User: What surface of the bacterial toxin HigB-1 does this antibody Fv cover?

Target: MIHSFKDARLENLFRQGKHQAGLPTEITESIISRLAVIHSATTVKDLTSNSLRYEKLPMTRNKYSSVRVNSKYRLFFTWNDGAHDVHLSAHNYKSLLN

Starting antibody: VH: EVQLVESGGGLVQPGRSLRLSCAASGFFFKYFEMNWVRQAPGKGLEWVSGINNDGSSTSYADSVQGRFTISRDNGKNSLYLQMNSLRAEDTALYFCAKGHMSPYGDEGIDVWGQGTMVTVSS VL: QSELTQPRSVSGSPGQSVTISCTGSSSNIGGGNSVHWYQQHPGKAPKLLISGDKPYDSGVPDRFSGSKSGNTASLTISGLQAEDEADYYCQSYDSSLGILVFGTGTDVTVL

Computed backbone of the complex, before any changes:
Amino acid sequence: MIHSFKDARLENLFRQGKHQAGLPTEITESIISRLAVIHSATTVKDLTSNSLRYEKLPMTRNKYSSVRVNSKYRLFFTWNDGAHDVHLSAHNYKSLLN
Amino acid sequence: EVQLVESGGGLVQPGRSLRLSCAASGFFFKYFEMNWVRQAPGKGLEWVSGINNDGSSTSYADSVQGRFTISRDNGKNSLYLQMNSLRAEDTALYFCAKGHMSPYGDEGIDVWGQGTMVTVSS
Amino acid sequence: QSELTQPRSVSGSPGQSVTISCTGSSSNIGGGNSVHWYQQHPGKAPKLLISGDKPYDSGVPDRFSGSKSGNTASLTISGLQAEDEADYYCQSYDSSLGILVFGTGTDVTVL
């Protein structure tokens, strides 16, 4: 279950299902699809399918997890009985260390 | 823009059938629950039926259970209501209604169509 | 069959506050389920104003607010305006019945 979003555009997309200004339009349906899978998950095990390319990020002492949207974008979140602080990034994971 | 356009209403005799359709656009239809809600002339809103995103789960008000069947075609972005054994008390404006996802699992309706009128009379 | 109870009508002068109550049971509002509020102008489809305890989107005027305690939810309109004259419905999910339930509706009149 998703408990919170770090990005209001993702929250609005998840709740309403329509395009959000500032999100790449070419990946919007893929984002919704991944959000639906994260929301239906009861444990992190439900996210370990090969198509999601789930990663726990050791450089964050496993605080952050991610799933792939496409070759450029991933969804990032923390896990505590569900997903928290869900956000989209196209950049490396180093921003999460600070 | 999200749009829901209902069709298929009309005047029918008691005991007959009608099939309502709803054409959806402007959102990713296959990820959202959909509902039918009706409003008799001069009366309040009454939830009629709901269907989950892939059509695997349906629900009905007691007043229509066994007579109405909700369905969807995600390939056509369409919602349907098959109404059999119609009665005078089914006379109402029927709205197609889009659910929204909630982080808390609570079910709400965020967009409504304009409705299609069903009149059941001799 | 199951419905949420609202007052039939409420009235106020422009600039005043009005509050609409919505009372359910432990199987819906009292069970922690969210309450949604809809505005319906004559001859129009309902429009979602409040989803849970917050406005649905940035287009909803700040004068609309919702709250919930126990089995009862409230919609408050502060600074009533002429365009607020409409019917208002609350709605929740009933966990024991597995259905959506609407309130009986409230006619708001601006004097």
């Amino acid at each position: 279950m998703i408990h919170s979003f770090k990005d209001a555009r993702l929250e609005n997309l998840f709740r309403q299902g329509k395009h959000q200004a500032g999100l790449p339009t070419e990946i919007t349906e893929s984002i919704i699809s991944r959000l639906a899978v994260i929301h239906s998950a009861t444990t992190v095990k439900d996210l370990t399918s090969n198509s999601l390319r789930y990663e726990k990020l050791p450089m964050t002492r496993n605080k952050y997890s991610s799933v792939r949207v496409n070759s450029k974008y991933r969804l990032f979140f923390t896990w505590n009985d569900g997903a928290h602080d869900v956000h989209l990034s196209a950049h490396n994971y180093k921003s999460l260390l600070n | 823009e999200v749009q829901l356009v209902e069709s298929g209403g009309g005047l029918v005799q008691p005991g007959r059938s009608l099939r309502l359709s709803c054409a959806a656009s402007g959102f990713f239809f296959k990820y959202f629950e959909m509902n039918w809600v009706r409003q008799a002339p001069g009366k309040g809103l009454e939830w009629v039926s709901g269907i989950n995103n892939d059509g695997s789960s349906t629900s009905y008000a007691d007043s229509v259970q066994g007579r109405f069947t909700i369905s969807r075609d995600n390939g056509k972005n369409s919602l349907y209501l098959q109404m059999n054994s119609l009665r005078a008390e089914d006379t109402a404006l029927y709205f197609c209604a889009k659910g929204h996802m909630s982080p808390y699992g609570d079910e709400g309706i965020d967009v409504w169509g304009q409705g299609t009128m069903v009149t059941v009379s001799s | 069959q199951s419905e949420l109870t609202q007052p039939r009508s409420v009235s106020g002068s422009p600039g005043q506050s009005v509050t609409i109550s919505c009372t359910g049971s432990s199987s819906n509002i009292g069970g922690g389920n969210s309450v949604h509020w809809y505005q319906q102008h004559p001859g129009k489809a309902p429009k979602l104003l409040i989803s849970g305890d917050k406005p649905y989107d940035s287009g909803v005027p700040d004068r609309f607010s919702g709250s919930k305690s126990g089995n009862t939810a409230s919609l408050t309109i502060s600074g009533l305006q002429a365009e607020d004259e409409a019917d208002y419905y609350c709605q929740s999910y009933d966990s024991s019945l597995g259905i959506l339930v609407f309130g009986t509706g409230t006619d708001v009149t601006v004097l």

Advisor: It covers two helical stretches and the loop between them, mainly target Phe14 to His19 and Thr28 to Ser33, with the heavy-chain loops CDR-H1 and CDR-H3 supplying most contacts. Numbering is sequential along each chain. All structures and outcomes here are computed predictions, untested by measurement.

User: What does heavy-chain His100→Leu + Met101→Arg + Asp106→Gly do?

Advisor: It ranks better than the start and becomes the current lead. In CDR-H3, Leu100 rests against target Arg15, which histidine only grazes. Arg101 keeps methionine's contact with target Phe14 and backbone hydrogen bond to Arg15, and also reaches Ala36. Position 106 has no steady contact either way. Heavy-chain Pro103 now meets target Phe5, and light-chain Tyr56 hydrogen-bonds to target Gln16. Fuller packing may explain the gain.

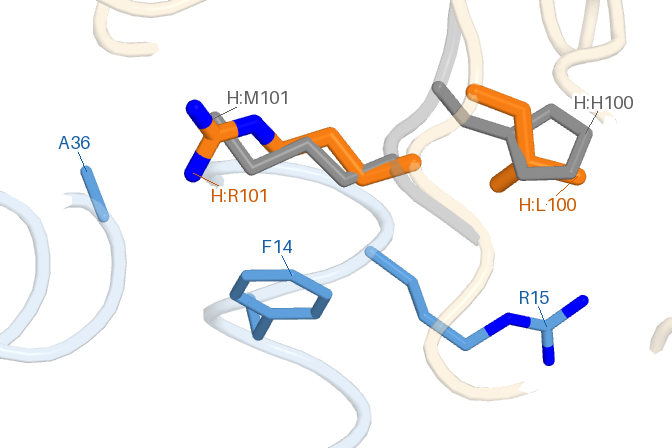
Heavy-chain Met101→Arg + His100→Leu, with old side chains gray, new ones orange and target Phe14, Arg15 and Ala36 blue. Only one of the repeated predictions is pictured each time, with dashes for its possible hydrogen bonds; some don't hold up in repeat predictions, and the text doesn't count them.

User: What about heavy-chain Phe27→Tyr + Phe28→Asn + Leu100→Trp?

Advisor: Predicted binding is much weaker, with no reliable placement on the target. In the current lead, CDR-H1 Phe28 lies against target His19, Thr28, Glu29 and Ile32, a patch that small, polar asparagine probably covers poorly. Tryptophan might also crowd target Arg15, while heavy-chain Phe27 has only glancing contacts to lose.

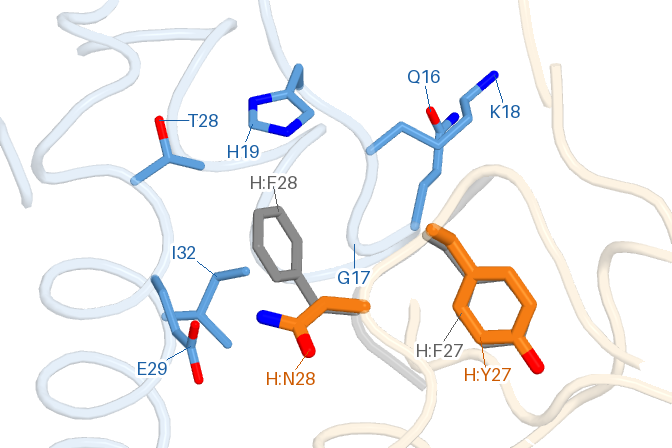
Heavy-chain Phe28→Asn + Phe27→Tyr, overlaid on the earlier pose near target Gly17, His19 and Ile32.

User: And heavy-chain Phe28→Tyr + Leu100→His + Arg101→Leu?

Advisor: This design ranks far worse. Tyr28 keeps phenylalanine's contacts, but His100 only brushes target Arg15, and Leu101 retains target Phe14 while losing Ala36 and the backbone bond to Arg15. Heavy-chain Lys30 and Tyr31 also lose their salt bridge and hydrogen bond to target Glu29. The CDR-H3 changes seem the likelier cause.

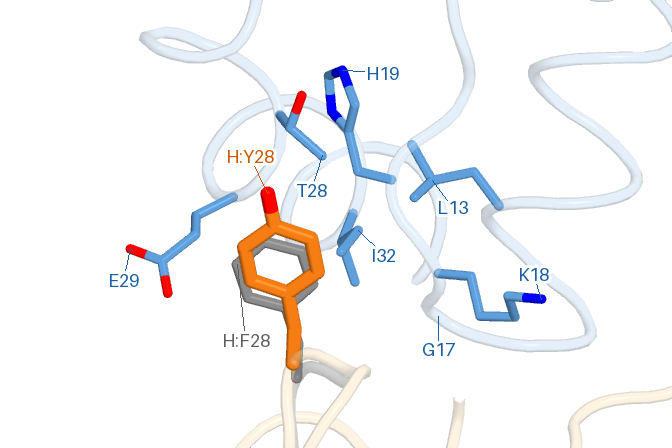
Heavy-chain Phe28→Tyr among target Gly17, His19, Thr28, Glu29 and Ile32.

User: How does heavy-chain Phe28→Asn + Lys30→Leu fare?

Advisor: It is expected to hurt badly, and no dependable pose emerges. The pair removes both the ring over target Ile32 and the positive charge paired with target Glu29. Either loss could matter.

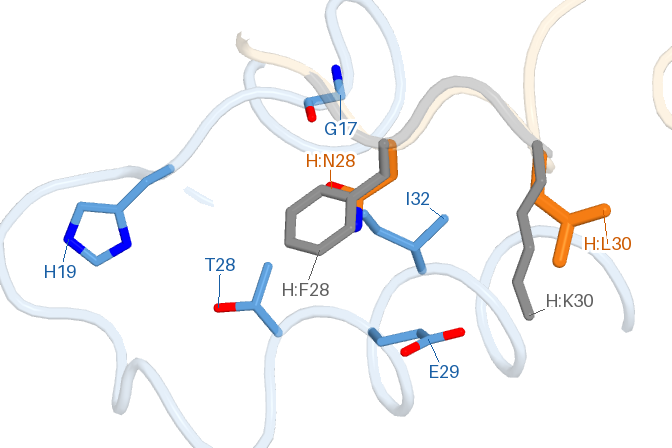
Heavy-chain Phe28→Asn + Lys30→Leu beside target Thr28, Glu29 and Ile32.

User: What about heavy-chain Gly26→Tyr + Tyr31→His + Asp110→Gly?

Advisor: The combination is predicted to be very harmful. In CDR-H1, His31 keeps tyrosine's contacts with target Glu29 and Ile32 but loses Ser33. Positions 26 and 110 only skim the target before and after, so the contacts hardly explain so large a drop. Exchanging glycines may alter loop shape.

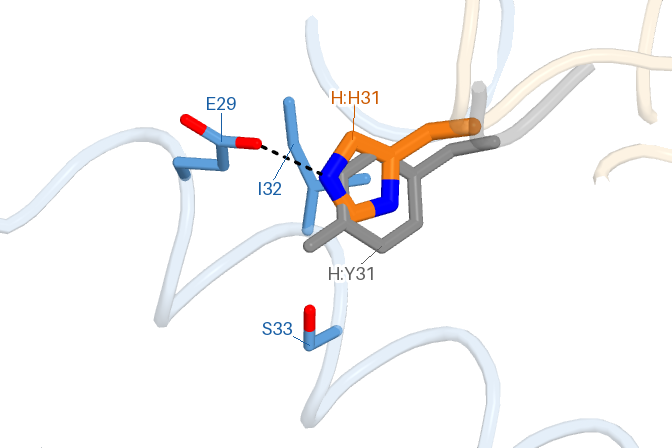
Heavy-chain Tyr31→His with target Glu29, Ile32 and Ser33.

User: And heavy-chain Phe28→Ser + Phe32→Ala + Pro103→Trp?

Advisor: Predicted binding is far weaker, and the pose is uncertain. Two CDR-H1 rings disappear, including Phe32, which covers target Arg15 to Gly17. Bulky tryptophan may also fit poorly where proline nestles against target Phe5, Phe14 and Arg15.

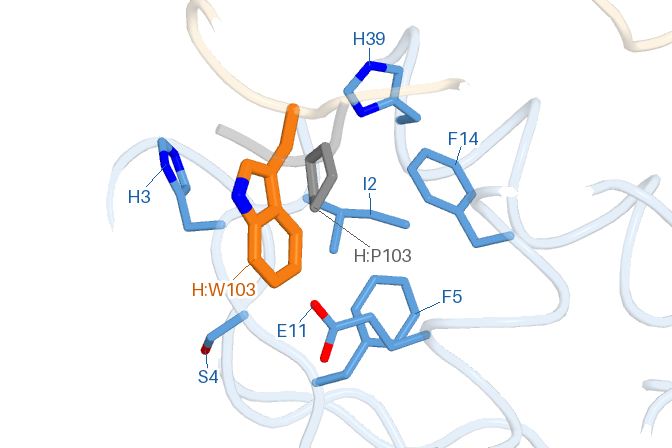
Heavy-chain Pro103→Trp near target His3, Phe5 and Phe14.

User: What happens with heavy-chain Phe32→Asn + light-chain Ser51→Asn?

Advisor: It ranks worse. Light-chain Asn51, in the framework, hydrogen-bonds to target Arg15 just as serine does. Heavy-chain Asn32, however, scarcely reaches target Arg15 to Gly17, suggesting that the ring's broad face is missed. Hydrogen bonds elsewhere to target Gln16 and Glu29 also disappear.

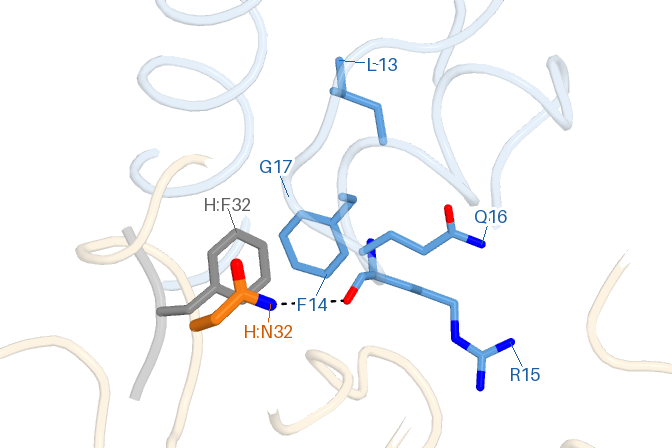
Heavy-chain Phe32→Asn beside target Arg15, Gln16 and Gly17.

User: How about heavy-chain Phe28→Tyr + Tyr104→Asn?

Advisor: This is expected to help, and it becomes the current lead. Tyr28 loses target His19 but keeps the backbone bond to Gly17 and the packing against Thr28, Glu29 and Ile32. In CDR-H3, Asn104 trades tyrosine's hydrogen bond to target Glu11 for a backbone bond to Ile2, plus hydrogen bonds and packing with His3. The shorter polar side chain plausibly lets the loop settle against the target's N-terminus, though neither change is tested alone.

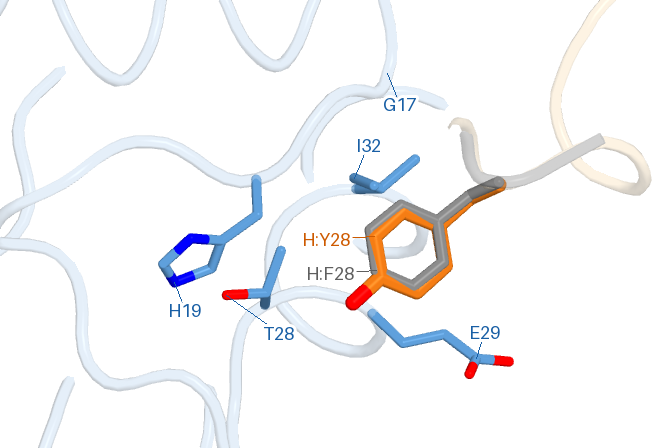
Heavy-chain Phe28→Tyr with target Gly17, His19, Thr28, Glu29 and Ile32.

User: And heavy-chain Ser102→Leu + Asp110→Leu?

Advisor: The design ranks far worse. Leu102 stays as loosely engaged as serine, while Leu110 gains packing against target Gln16. Target Arg15 loses its packing with heavy-chain Leu100 and its hydrogen bonds with heavy-chain Arg101, though it gains contact with light-chain Tyr56. Replacing two polar residues with greasy ones may shift CDR-H3 unfavorably.

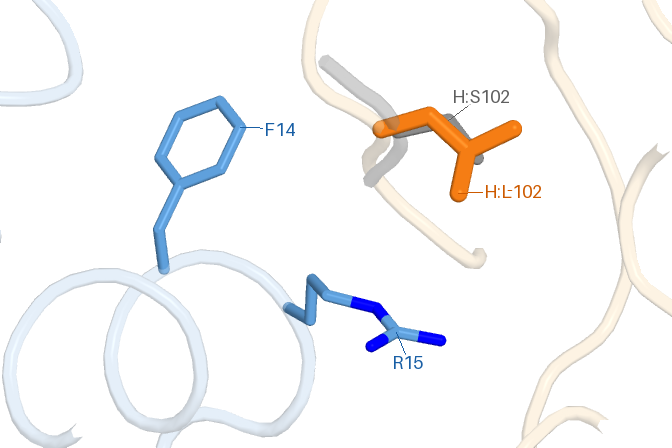
Heavy-chain Ser102→Leu near target Phe14 and Arg15.

User: What does heavy-chain Tyr28→Asn + Pro103→Glu do?

Advisor: It is predicted to be very harmful, leaving no trustworthy pose. The ring at position 28 is gone, and a flexible, charged residue replaces the proline beside target Phe5. That nonpolar surface would probably compensate a carboxylate poorly for lost water.

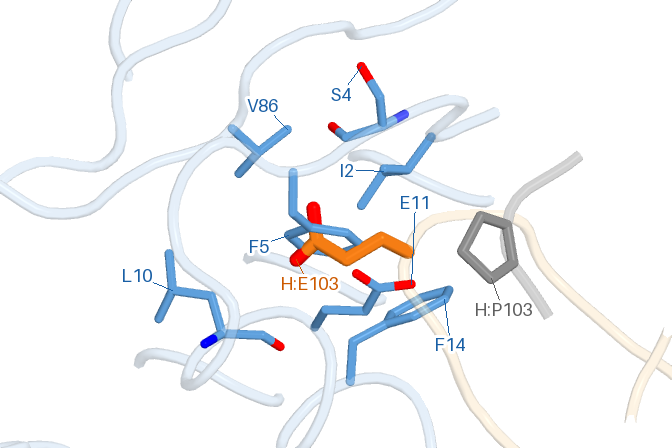
Heavy-chain Pro103→Glu, overlaid on the earlier pose near target Phe5, Glu11 and Phe14.

User: What about heavy-chain Phe27→Ile + Arg101→Gly + Asp110→Tyr?

Advisor: Predicted binding is much weaker, and the antibody cannot be placed with confidence. Glycine removes the side chain lying against target Phe14 and may loosen CDR-H3. Heavy-chain Phe27 and Asp110 hardly meet the target in the current lead, so any harm there may come through loop shape.

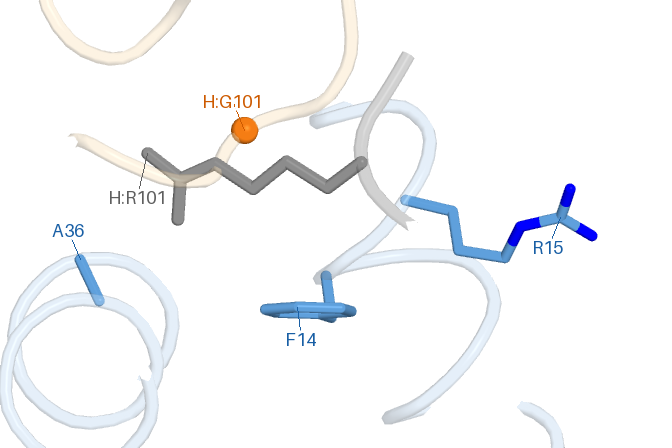
Heavy-chain Arg101→Gly, overlaid on the earlier pose beside target Phe14, Arg15 and Ala36.

User: And heavy-chain Ser102→Glu + Glu107→Gln?

Advisor: Predicted binding is stronger, making this the current lead. Where serine only grazes target Arg15, Glu102 lies against it and forms a salt bridge. Position 107 has no lasting contact either way. Target Arg15 also gains a backbone hydrogen bond with light-chain Tyr56, while losing its packing with heavy-chain Leu100 and its bonds with heavy-chain Arg101. The new charge pairing plausibly outweighs those losses.

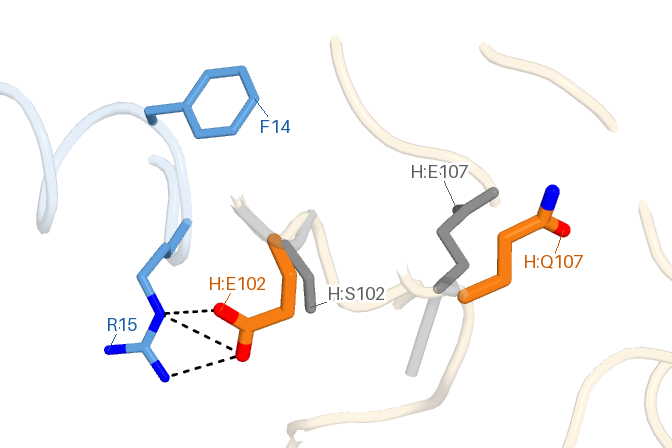
Heavy-chain Ser102→Glu + Glu107→Gln with target Phe14 and Arg15.

User: How does heavy-chain Lys98→Ser + Glu102→Ala fare?

Advisor: It is expected to hurt greatly. At the base of CDR-H3, serine loses lysine's hydrogen bond to the backbone of target Gln16, and alanine gives up the packing and salt bridge with target Arg15. Both sites seem to benefit from long, charged side chains, but their shares cannot be separated.

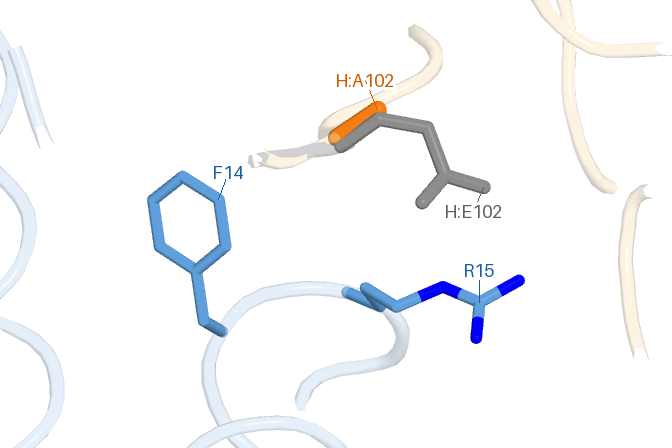
Heavy-chain Glu102→Ala beside target Phe14 and Arg15.

User: What about heavy-chain Tyr31→His + Pro103→Val?

Advisor: It ranks about the same, so the current lead stays. His31 again keeps target Glu29 and Ile32 but loses Ser33. Val103, compact and nonpolar like proline, holds target His3 and Phe5 while giving up Phe14 and Arg15. This tolerance suggests that the earlier drop involving His31 owes more to heavy-chain Gly26→Tyr or Asp110→Gly.

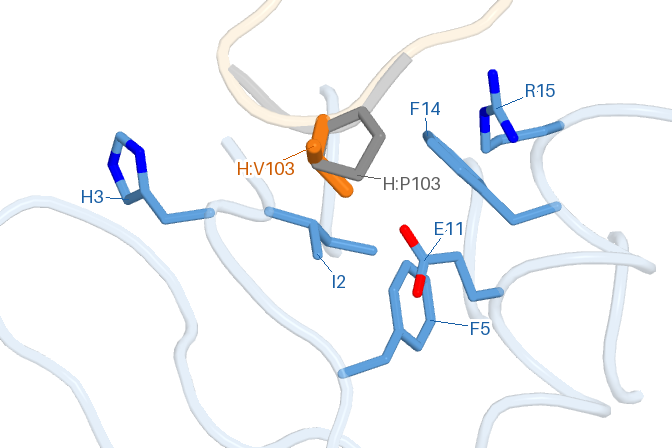
Heavy-chain Pro103→Val among target His3, Phe5, Phe14 and Arg15.

User: And heavy-chain Tyr28→Phe + Arg101→Met?

Advisor: The pair is predicted to be harmless but no better, and is not kept. Phe28 regains target His19, while Met101 holds target Phe14 and restores the backbone bond to Arg15. Both are starting residues, which hints that the earlier gains come mainly from the changes accompanying Tyr28 and Arg101.

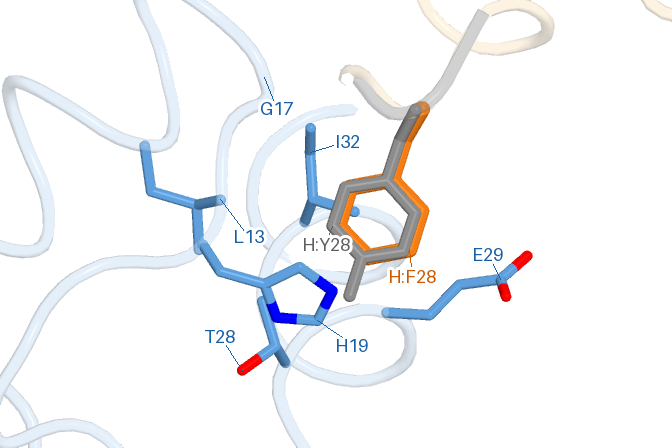
Heavy-chain Tyr28→Phe near target His19, Thr28, Glu29 and Ile32.

User: Which design is best overall?

Advisor: The current lead, carrying heavy-chain Phe28→Tyr + His100→Leu + Met101→Arg + Ser102→Glu + Tyr104→Asn + Asp106→Gly + Glu107→Gln. It ranks far better than the start, with moderate confidence in its predicted interface.

Its sequence: VH: EVQLVESGGGLVQPGRSLRLSCAASGFYFKYFEMNWVRQAPGKGLEWVSGINNDGSSTSYADSVQGRFTISRDNGKNSLYLQMNSLRAEDTALYFCAKGLREPNGGQGIDVWGQGTMVTVSS VL: QSELTQPRSVSGSPGQSVTISCTGSSSNIGGGNSVHWYQQHPGKAPKLLISGDKPYDSGVPDRFSGSKSGNTASLTISGLQAEDEADYYCQSYDSSLGILVFGTGTDVTVL

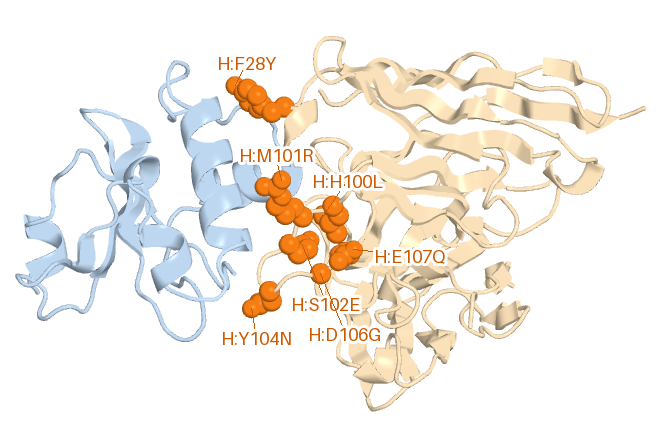
The whole final complex, with the target pale blue, the antibody pale orange and side chains differing from the start as orange spheres.

User: What does this target want from a binder?

Advisor: In heavy-chain CDR-H1, the predictions favor phenylalanine or tyrosine at 28 against target Thr28, Glu29 and Ile32, and Phe32 over target Arg15 to Gly17. Target Glu29 is met by heavy-chain Lys30 and a hydrogen-bonding ring, tyrosine or histidine, at 31.

In CDR-H3, they favor Lys98 reaching the backbone of target Gln16, a long arginine or methionine at 101 against target Phe14, and Glu102 paired with target Arg15, which light-chain Tyr56 also holds. A compact nonpolar residue at heavy-chain 103 suits target Phe5, and asparagine at 104 suits target Ile2 and His3.

Because the changes come in groups, these preferences are inferences. For the heavy chain, the predictions argue against small residues at 28 or 32, glycine at 101, and bulk or negative charge at 103. They also favor keeping Asp110: despite its slight contact, every design replacing it ranks far worse.